The target is a KOW domain-containing protein from Arthropoda.

Target sequence: MKRNPLVTSSRRKNRKRHFSAPSHIRRRLMSAPLSKELRQKYNVKTMPVRKDDEVQVVRGHYKGQAVGKVIQVYRKKFIIYIERIQREKANGASVYVGIHPSKVCTIHLI

Starting antibody Fv, numbered sequentially along each chain: VH: DVQLQESGPGLVKPSQSLSLTCSVTGYSITSGYNWSWIRQFPGNKLEWMGYIYYSGFTYFNPSLKSRFSITRDTSKNQFFLKLNSVTTEDTATYYCTRGKGSSTELLFWGQGTSVTVSS VL: DIQLTQTTSSLSASLGDRVTISCRASQDVNNYLNWYQQKPDGTVKLLIYYASKLASGVPSRFTASGSGRDYSLAISNLEQEDIATYFCQQGWSNHWTFGGGTKLEIK

Structure prediction before any mutation:
């Protein structure tokens, strides 16, 4: 039963709202936590991820990888590609794995 | 030009701690890059031990577990190795190096310092 | 851990020769492979990075190639100063590892 008649329960409408958000909201969603050292230096906890930042994967399947450089940021898809974080396709080719910024920690800001 | 120089005791007794200093000239260790320790065992085997980033972030070789740490004194432009509970298997030549961020090439190396762990 | 194998541990050659040193990885390292020269006095110098790129100040008689798991370093027109031990190193994984080295002697 819908508790508030002014709020949609449509999964499709809620997903549309998320993926069509204005660019300033997308930039916040594309933020990653800073390392303890960077937080102390810049007095902020998170920053938008940019190409050429260096990050470490701290959550998910690829957790524990060394520091890698961000090679691409896809704000539309809410993912980043990180140097050396790849998987093998069925045809043997290597492709980058899309990683959400919430799964990384920024070690070096460009 | 950038130069790195290792210093410290050449002889350490088993079960004690090994401490080494890397003194850096020509570049500030807080301005960029990562700063590593490498050791070379008798028989020429090289082992990467870990690094400290210019920001202070550290990452260590898991094979050293909790015995190994890197610290620094930014006012003296030095970074340090500490290896606890040493055994004769820690006898090696120790090098400090500068690496370039996520790049893995080690362009600048110190001259190396020999450490013997013996009673 | 990624193991790097340099099957030739010692190599003897004459001045002016061309030699090739091999390095095989236990898995693909995708050109994240570097080569170092260690002189007899213990000093170490980067020769090659990213499989084939020549480091600054290194003579062009040093060349390197390879991909995947198989890499090589070639030295042409051997000179006396090339007496050294040569190491490969992979930077693909977070646990950097080195090959066992190939000692080059001039007869």
């Amino acid at each position: 039963m819908k508790r508030n008649p002014l709020v949609t329960s449509s999964r499709r409408k809620n997903r549309k709202r998320h993926f069509s958000a204005p660019s300033h909201i997308r930039r916040r969603l594309m933020s990653a936590p800073l390392s303890k050292e960077l937080r102390q230096k810049y007095n902020v906890k998170t920053m938008p991820v940019r190409k050429d930042d260096e990050v470490q994967v701290v959550r998910g399947h690829y957790k524990g990888q060394a520091v890698g450089k961000v090679i691409q940021v896809y704000r539309k898809k809410f993912i980043i590609y990180i140097e050396r974080i790849q998987r093998e396709k069925a045809n043997g080719a290597s492709v980058y794995v899309g990683i959400h910024p919430s799964k990384v920690c920024t070690i070096h800001l460009i | 030009d950038v130069q790195l120089q290792e210093s410290g005791p050449g002889l350490v007794k088993p079960s004690q701690s090994l401490s080494l200093t890397c003194s850096v000239t020509g570049y500030s260790i807080t301005s960029g890059y990562n700063w590593s320790w490498i050791r070379q065992f008798p028989g020429n085997k090289l082992e990467w031990m870990g690094y400290i980033y210019y920001s202070g972030f550290t990452y260590f070789n898991p094979s050293l577990k909790s015995r190994f740490s890197i610290t620094r004194d930014t006012s003296k432009n030095q970074f340090f190795l500490k290896l606890n509970s040493v055994t004769t298997e820690d006898t090696a030549t120790y090098y400090c190096t500068r690496g370039k961020g996520s790049s893995t090439e080690l362009l600048f190396w110190g001259q190396g310092t020999s450490v013997t762990v013996s009673s | 851990d990624i193991q790097l194998t340099q099957t030739t541990s010692s190599l003897s050659a004459s001045l002016g020769d061309r030699v090739t040193i091999s390095c095989r990885a236990s898995q693909d390292v995708n050109n994240y492979l570097n080569w170092y020269q260690q002189k007899p006095d213990g000093t170490v110098k980067l020769l090659i990075y990213y499989a084939s790129k020549l480091a600054s100040g290194v003579p062009s008689r040093f060349t390197a190639s390879g991909s995947g798991r198989d890499y090589s370093l070639a030295i042409s027109n051997l000179e006396q100063e090339d007496i050294a031990t040569y190491f490969c190193q992979q930077g693909w994984s977070n646990h950097w590892t080195f090959g066992g080295g190939t000692k080059l002697e001039i007869k």

All the structures and binding outcomes here are computed predictions, with no affinity measurement behind them.

## Variant 1: heavy 57 and 59

We begin with heavy F57->Y + Y59->N, and predicted affinity falls. Both positions lie in CDR-H2. In the starting design, our first reference, heavy F57 rests against target V67 and I107, while heavy Y59 only grazes target Q56. A hydroxyl may be unwelcome beside that hydrophobic pair, but the variant cannot be placed reliably, and either mutation could be responsible. We keep the starting design.

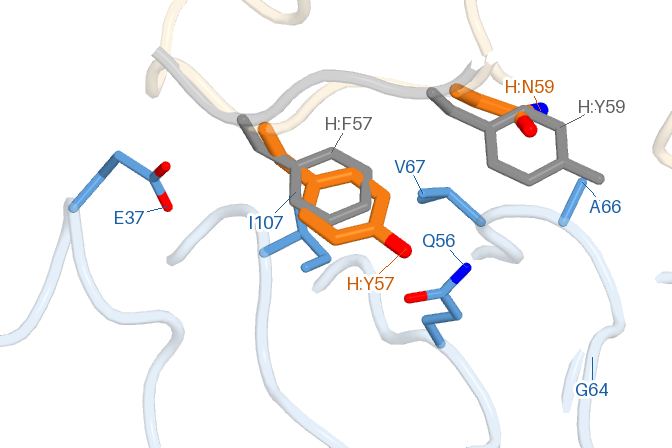
Heavy F57->Y + Y59->N, laid onto the earlier pose near target Q56, V67 and I107, with old side chains gray, new ones orange and target residues blue. Here and below, any dashes link polar atoms that lie close in one sampled model; the text counts only contacts that most of the models share.

## Variant 2: heavy 56, 57 and 102

Heavy G56->N + F57->L + S102->E ranks worse. In the reference, heavy S102 of CDR-H3 nestles against target E54 and G68, hydrogen-bonds to target E83, and bonds through its backbone to target R84. A glutamate here would bring negative charge between acidic neighbors. That is a plausible problem, although the variant's pose is uncertain, and it also removes the ring at heavy 57 and a flexible glycine near target E37.

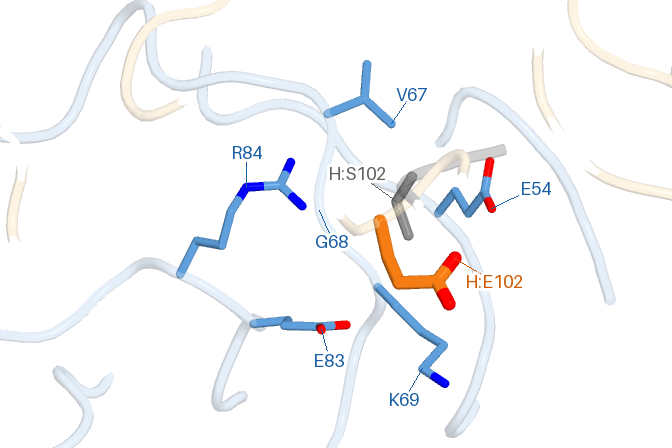
Heavy S102->E with target E54, G68, E83 and R84.

## Variant 3: heavy 32 and 58

With heavy G32->N + T58->S, predicted affinity rises. Neither original residue has a steady contact with the target. The new heavy N32, in CDR-H1, just reaches target H108, and heavy S58 still makes no lasting contact. So light a touch hardly explains the gain, and we cannot divide the credit. Both mutations go forward in our new reference.

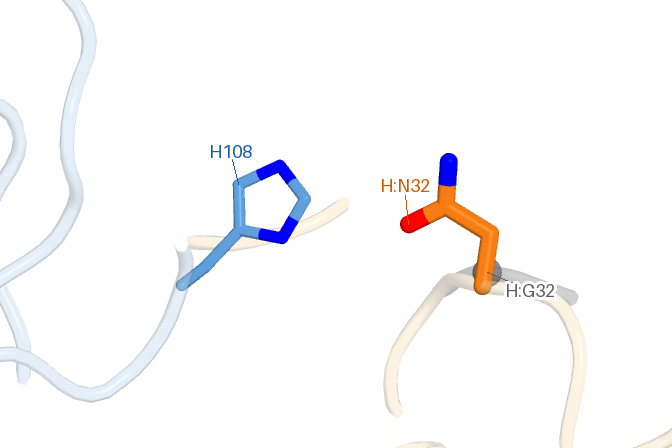
Heavy G32->N with target H108.

## Variant 4: light 32 and 94

Turning to the other chain, light Y32->V + N94->L comes out far behind in the prediction. Light Y32, in CDR-L1, hydrogen-bonds to target E83 and lies against E83 and R84. Light N94, in CDR-L3, sits on target Q65 and A66. Both polar side chains become purely hydrophobic, and no dependable pose emerges to tell us which matters.

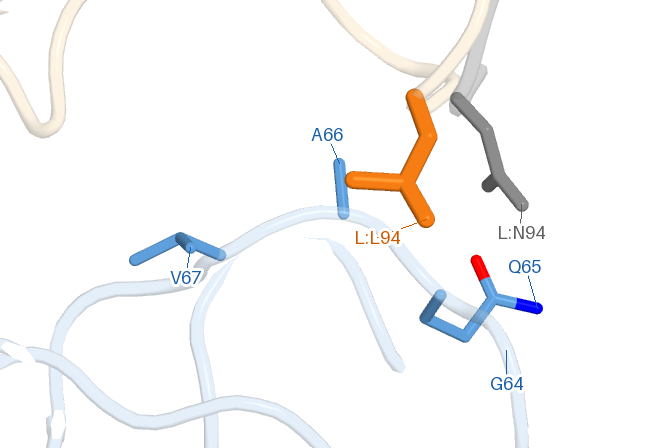
Light N94->L, laid onto the earlier pose beside target Q65 and A66.

## Variant 5: light 94 and 96

For light N94->L + W96->F, predicted affinity is much lower. Light W96 has no steady target contact to lose, whereas light N94 lies against the target loop at Q65 and A66. Again the binding geometry is unresolved. Suspicion falls on the leucine shared with the previous variant, though neither pair isolates it.

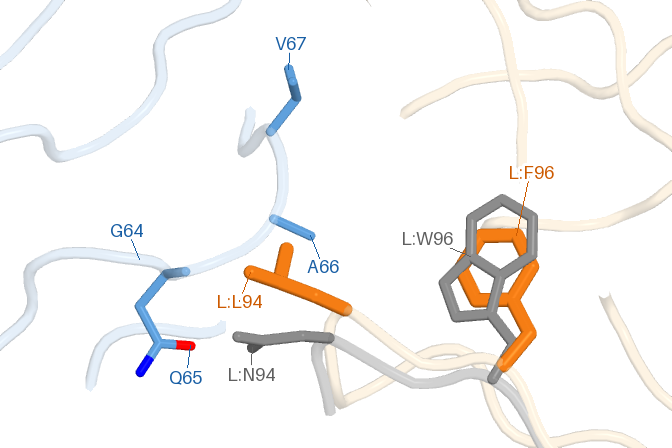
Light N94->L + W96->F, laid onto the earlier pose near target G64 through V67.

## Variant 6: heavy 51 and 56

Heavy Y51->S + G56->A is expected to hurt considerably. In the reference, heavy Y51 only brushes target V67, and heavy G56 only brushes target E37. Those contacts seem too slight to account for the loss, and the variant has no trustworthy pose. Perhaps the aromatic ring or the glycine helps shape CDR-H2.

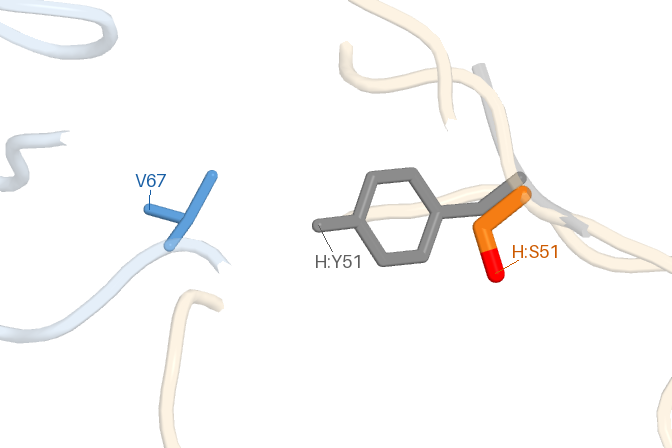
Heavy Y51->S, laid onto the earlier pose near target V67.

## Variant 7: heavy 51 and 56 again

At the same positions, heavy Y51->V + G56->K ranks worse than the reference. Valine keeps some hydrophobic character near target V67, and lysine could in principle pair with target E37, but the prediction settles on no arrangement that supports either idea. Both variants at this pair remove the ring and the glycine together, so their roles remain entangled.

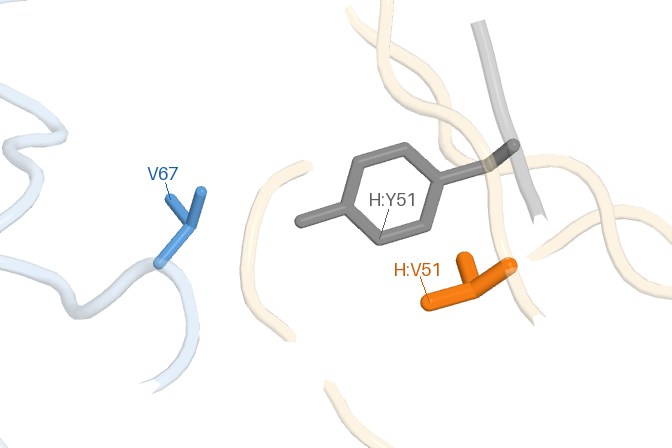
Heavy Y51->V with target V67.

## Variant 8: heavy 51 and 53, light 32

Next comes heavy Y51->D + Y53->H + light Y32->E, and predicted affinity drops sharply. Heavy Y53 does double duty in the reference, covering target V67 and I107 while hydrogen-bonding to target E54. Histidine is shorter and more polar. Meanwhile, heavy D51 would put a charge near target V67, and light E32 would face the like-charged target E83. Any of these could contribute, and we have no reliable structure to choose among them.

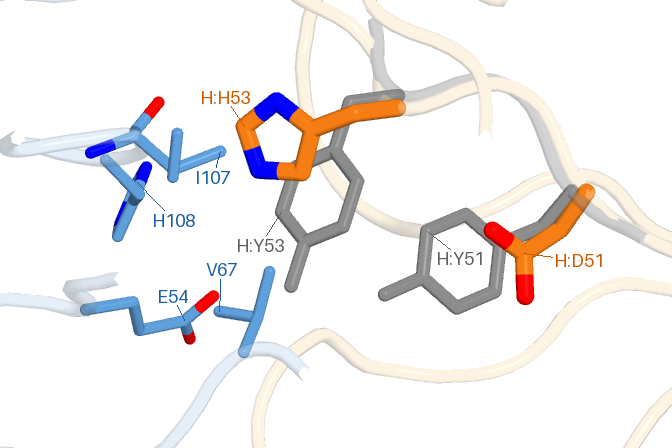
Heavy Y53->H + Y51->D, laid onto the earlier pose near target E54, V67 and I107.

## Variant 9: light 94

Light N94->L on its own ranks far worse. The reference asparagine sits against target Q65 and A66; with leucine, the antibody no longer docks convincingly. This mutation is therefore sufficient for a large predicted loss, and could account for variants 4 and 5 without blaming their other mutations. In this reference, the fit against the target loop may depend on asparagine's shape or polarity.

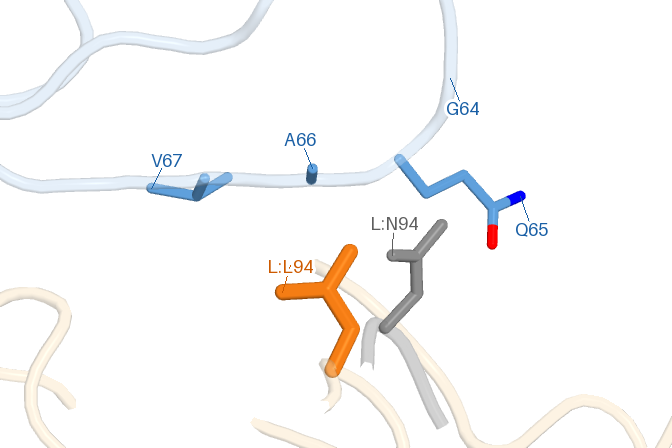
Light N94->L with target G64, Q65, A66 and V67.

## Variant 10: heavy 32 and 102

Predicted affinity is far lower with heavy N32->S + S102->N. Heavy N32 has only its faint contact with target H108. Heavy S102 is much more engaged, fitting against target E54, V67 and G68, with backbone hydrogen bonds to E54 and R84. Even asparagine may be too bulky there, but the pose is undetermined and the change at heavy 32 could also matter.

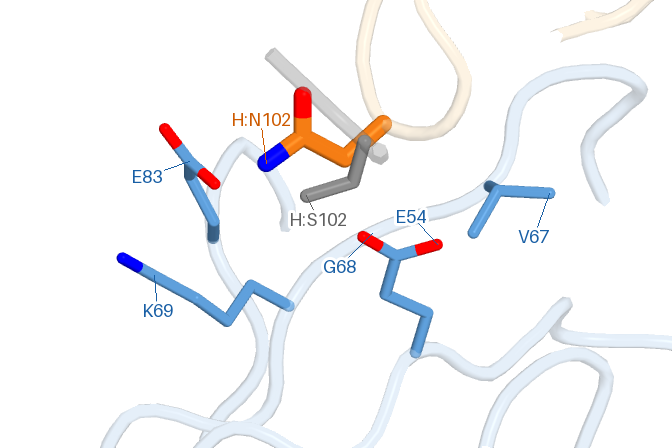
Heavy S102->N with target E54, V67, G68 and E83.

## Variant 11: heavy 54

Heavy Y54->S leaves predicted affinity about the same. The tyrosine leans on target H108 and hydrogen-bonds to it, while the serine merely skims target E37. Elsewhere, though, heavy N32 now presses against target H108, and heavy S102 gains a hydrogen bond to target E54. These contacts may compensate for the missing ring. With no clear gain, the reference stays unchanged.

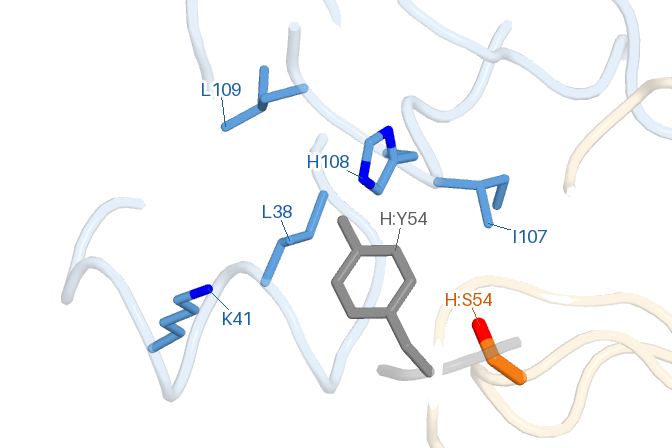
Heavy Y54->S with target L38, I107 and H108.

## Variant 12: heavy 54 and 55, light 94

The combination heavy Y54->S + S55->K + light N94->T falls well behind in the prediction. The first mutation was neutral alone, which directs attention to the others. Heavy S55 lies just within reach of target E37, L38 and I107, where lysine may be too long. Threonine at light 94 may disturb the fit against target Q65 and A66. Lacking a credible pose, we cannot separate these possibilities.

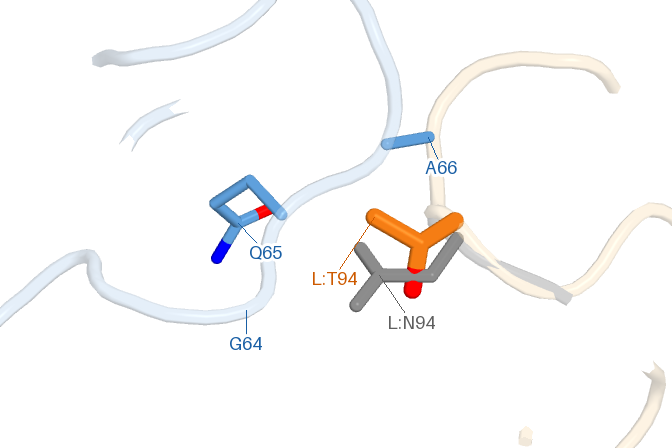
Light N94->T, laid onto the earlier pose beside target G64, Q65 and A66.

## Variant 13: heavy 55 and 102

With heavy S55->P + S102->R, the design ranks much worse. Arginine might seem a good partner for target E54 and E83, but it must fit where a serine lies close against target V67 and G68. Proline, for its part, restricts the CDR-H2 backbone near target I107. The pose is again uncertain. Acidic, neutral and basic replacements for heavy S102 have all accompanied predicted losses, which suggests a size limit, though none is tested alone.

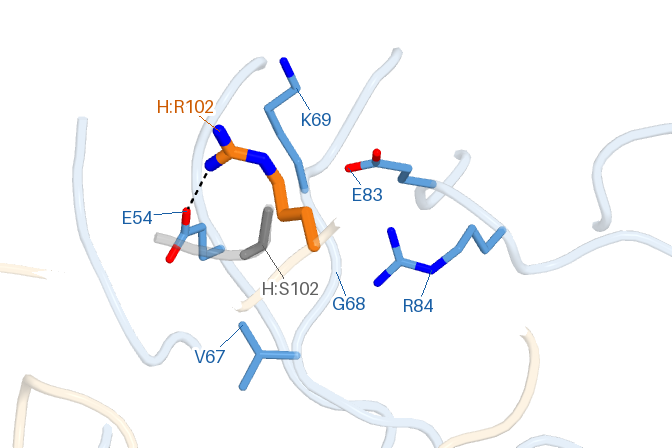
Heavy S102->R with target E54, V67, G68, E83 and R84.

## Variant 14: heavy 35 and 54, light 32

For heavy W35->D + Y54->S + light Y32->V, predicted affinity is higher. The pose shifts, so we have to look beyond the mutated residues. Heavy 35 has no steady target contact before or after. Heavy S54 retains only a glancing contact with target H108, and light V32 keeps the packing on target R84 while giving up target E83.

Heavy N32 now hydrogen-bonds to target E54 and H108 and rests against H108. At the same time, heavy F57 leaves target V67, and light W92 leaves target R84 and Q86. Smaller side chains may let the antibody settle differently, but no single mutation can claim the gain. All three enter the new reference.

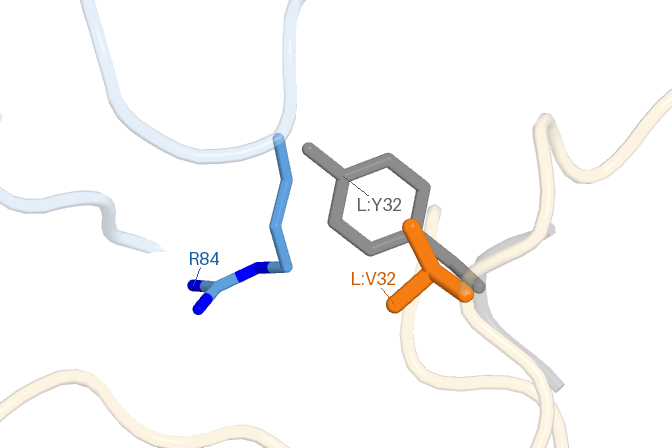
Light Y32->V with target R84, the old binder laid onto the new pose.

## Variant 15: light 96

Light W96->F comes out ahead in the prediction. Both rings make only marginal contact with target A66. The new contact appears elsewhere, as heavy T104 comes to rest on target R84. Position 96 typically lies near the junction of the two antibody chains, so a smaller ring may let CDR-H3 adjust. The result also fits the view that leucine at light 94 drove the loss in variant 5. We carry light F96 forward.

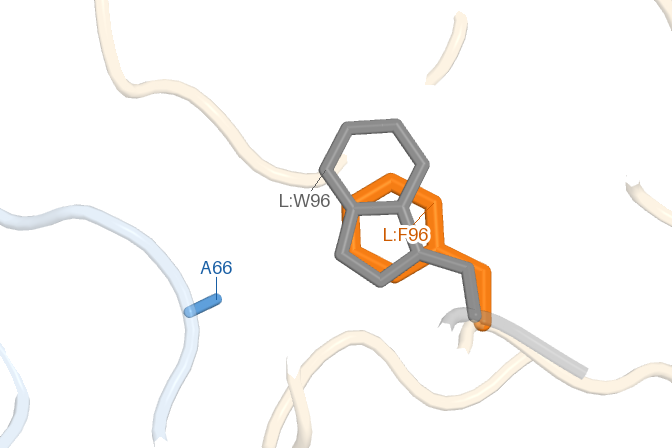
Light W96->F with target A66.

## Variant 16: light 94 again

Light N94->L now ranks about level with the reference. Here the asparagine holds target G64 through a backbone-to-backbone hydrogen bond. Leucine preserves that bond and adds packing against target Q56, G64 and A66, without a clear predicted benefit. Compare variant 9: the same mutation is costly in one background and tolerated in another, perhaps because the shifted pose relies on the backbone at this position. We keep light N94.

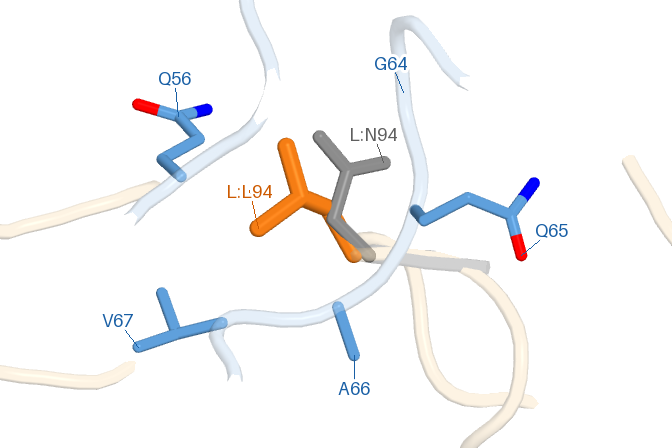
Light N94->L with target Q56, G64 and A66.

## What this target wants

The best design overall is variant 15, carrying heavy G32->N + W35->D + Y54->S + T58->S and light Y32->V + W96->F. It ranks far better than the start, with moderate confidence in its predicted interface.

Final sequence: VH: DVQLQESGPGLVKPSQSLSLTCSVTGYSITSNYNDSWIRQFPGNKLEWMGYIYSSGFSYFNPSLKSRFSITRDTSKNQFFLKLNSVTTEDTATYYCTRGKGSSTELLFWGQGTSVTVSS VL: DIQLTQTTSSLSASLGDRVTISCRASQDVNNVLNWYQQKPDGTVKLLIYYASKLASGVPSRFTASGSGRDYSLAISNLEQEDIATYFCQQGWSNHFTFGGGTKLEIK

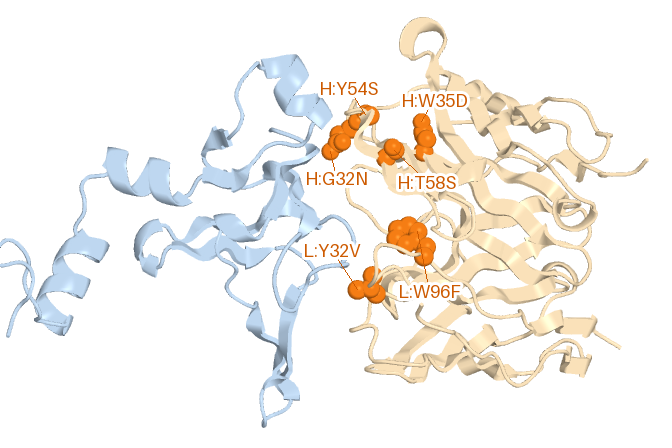
The final complex, with the target pale blue, the binder pale orange and side chains that differ from the start as orange spheres.

The predictions favor compact polar residues facing the target's acidic patch. Heavy S102 hydrogen-bonds to target E54 and E83 and, through its backbone, to E54 and R84. Heavy N32 bonds to target E54 and rests on H108. Beside them, the favored design keeps aromatic rings, with heavy Y53 covering target V67 and I107, and heavy F57 on I107. The small heavy S55 bonds to the backbone of target I107.

Target R84 takes packing from heavy T104, light V32 and light Y50. The neighboring target loop is held by the ring of light W92, against Y62 and Q65, and by backbone pairing of light W92 with target A66 and light N94 with target G64.

The predictions argue against enlarging heavy S102 or replacing heavy Y51, Y53, S55, G56 or F57, although all that evidence comes from combined mutations. They allow smaller side chains at heavy 54 and light 32 in the final combination, and favor phenylalanine over tryptophan at light 96. At light 94, asparagine is the safer predicted choice, because leucine is tolerated only in the later background.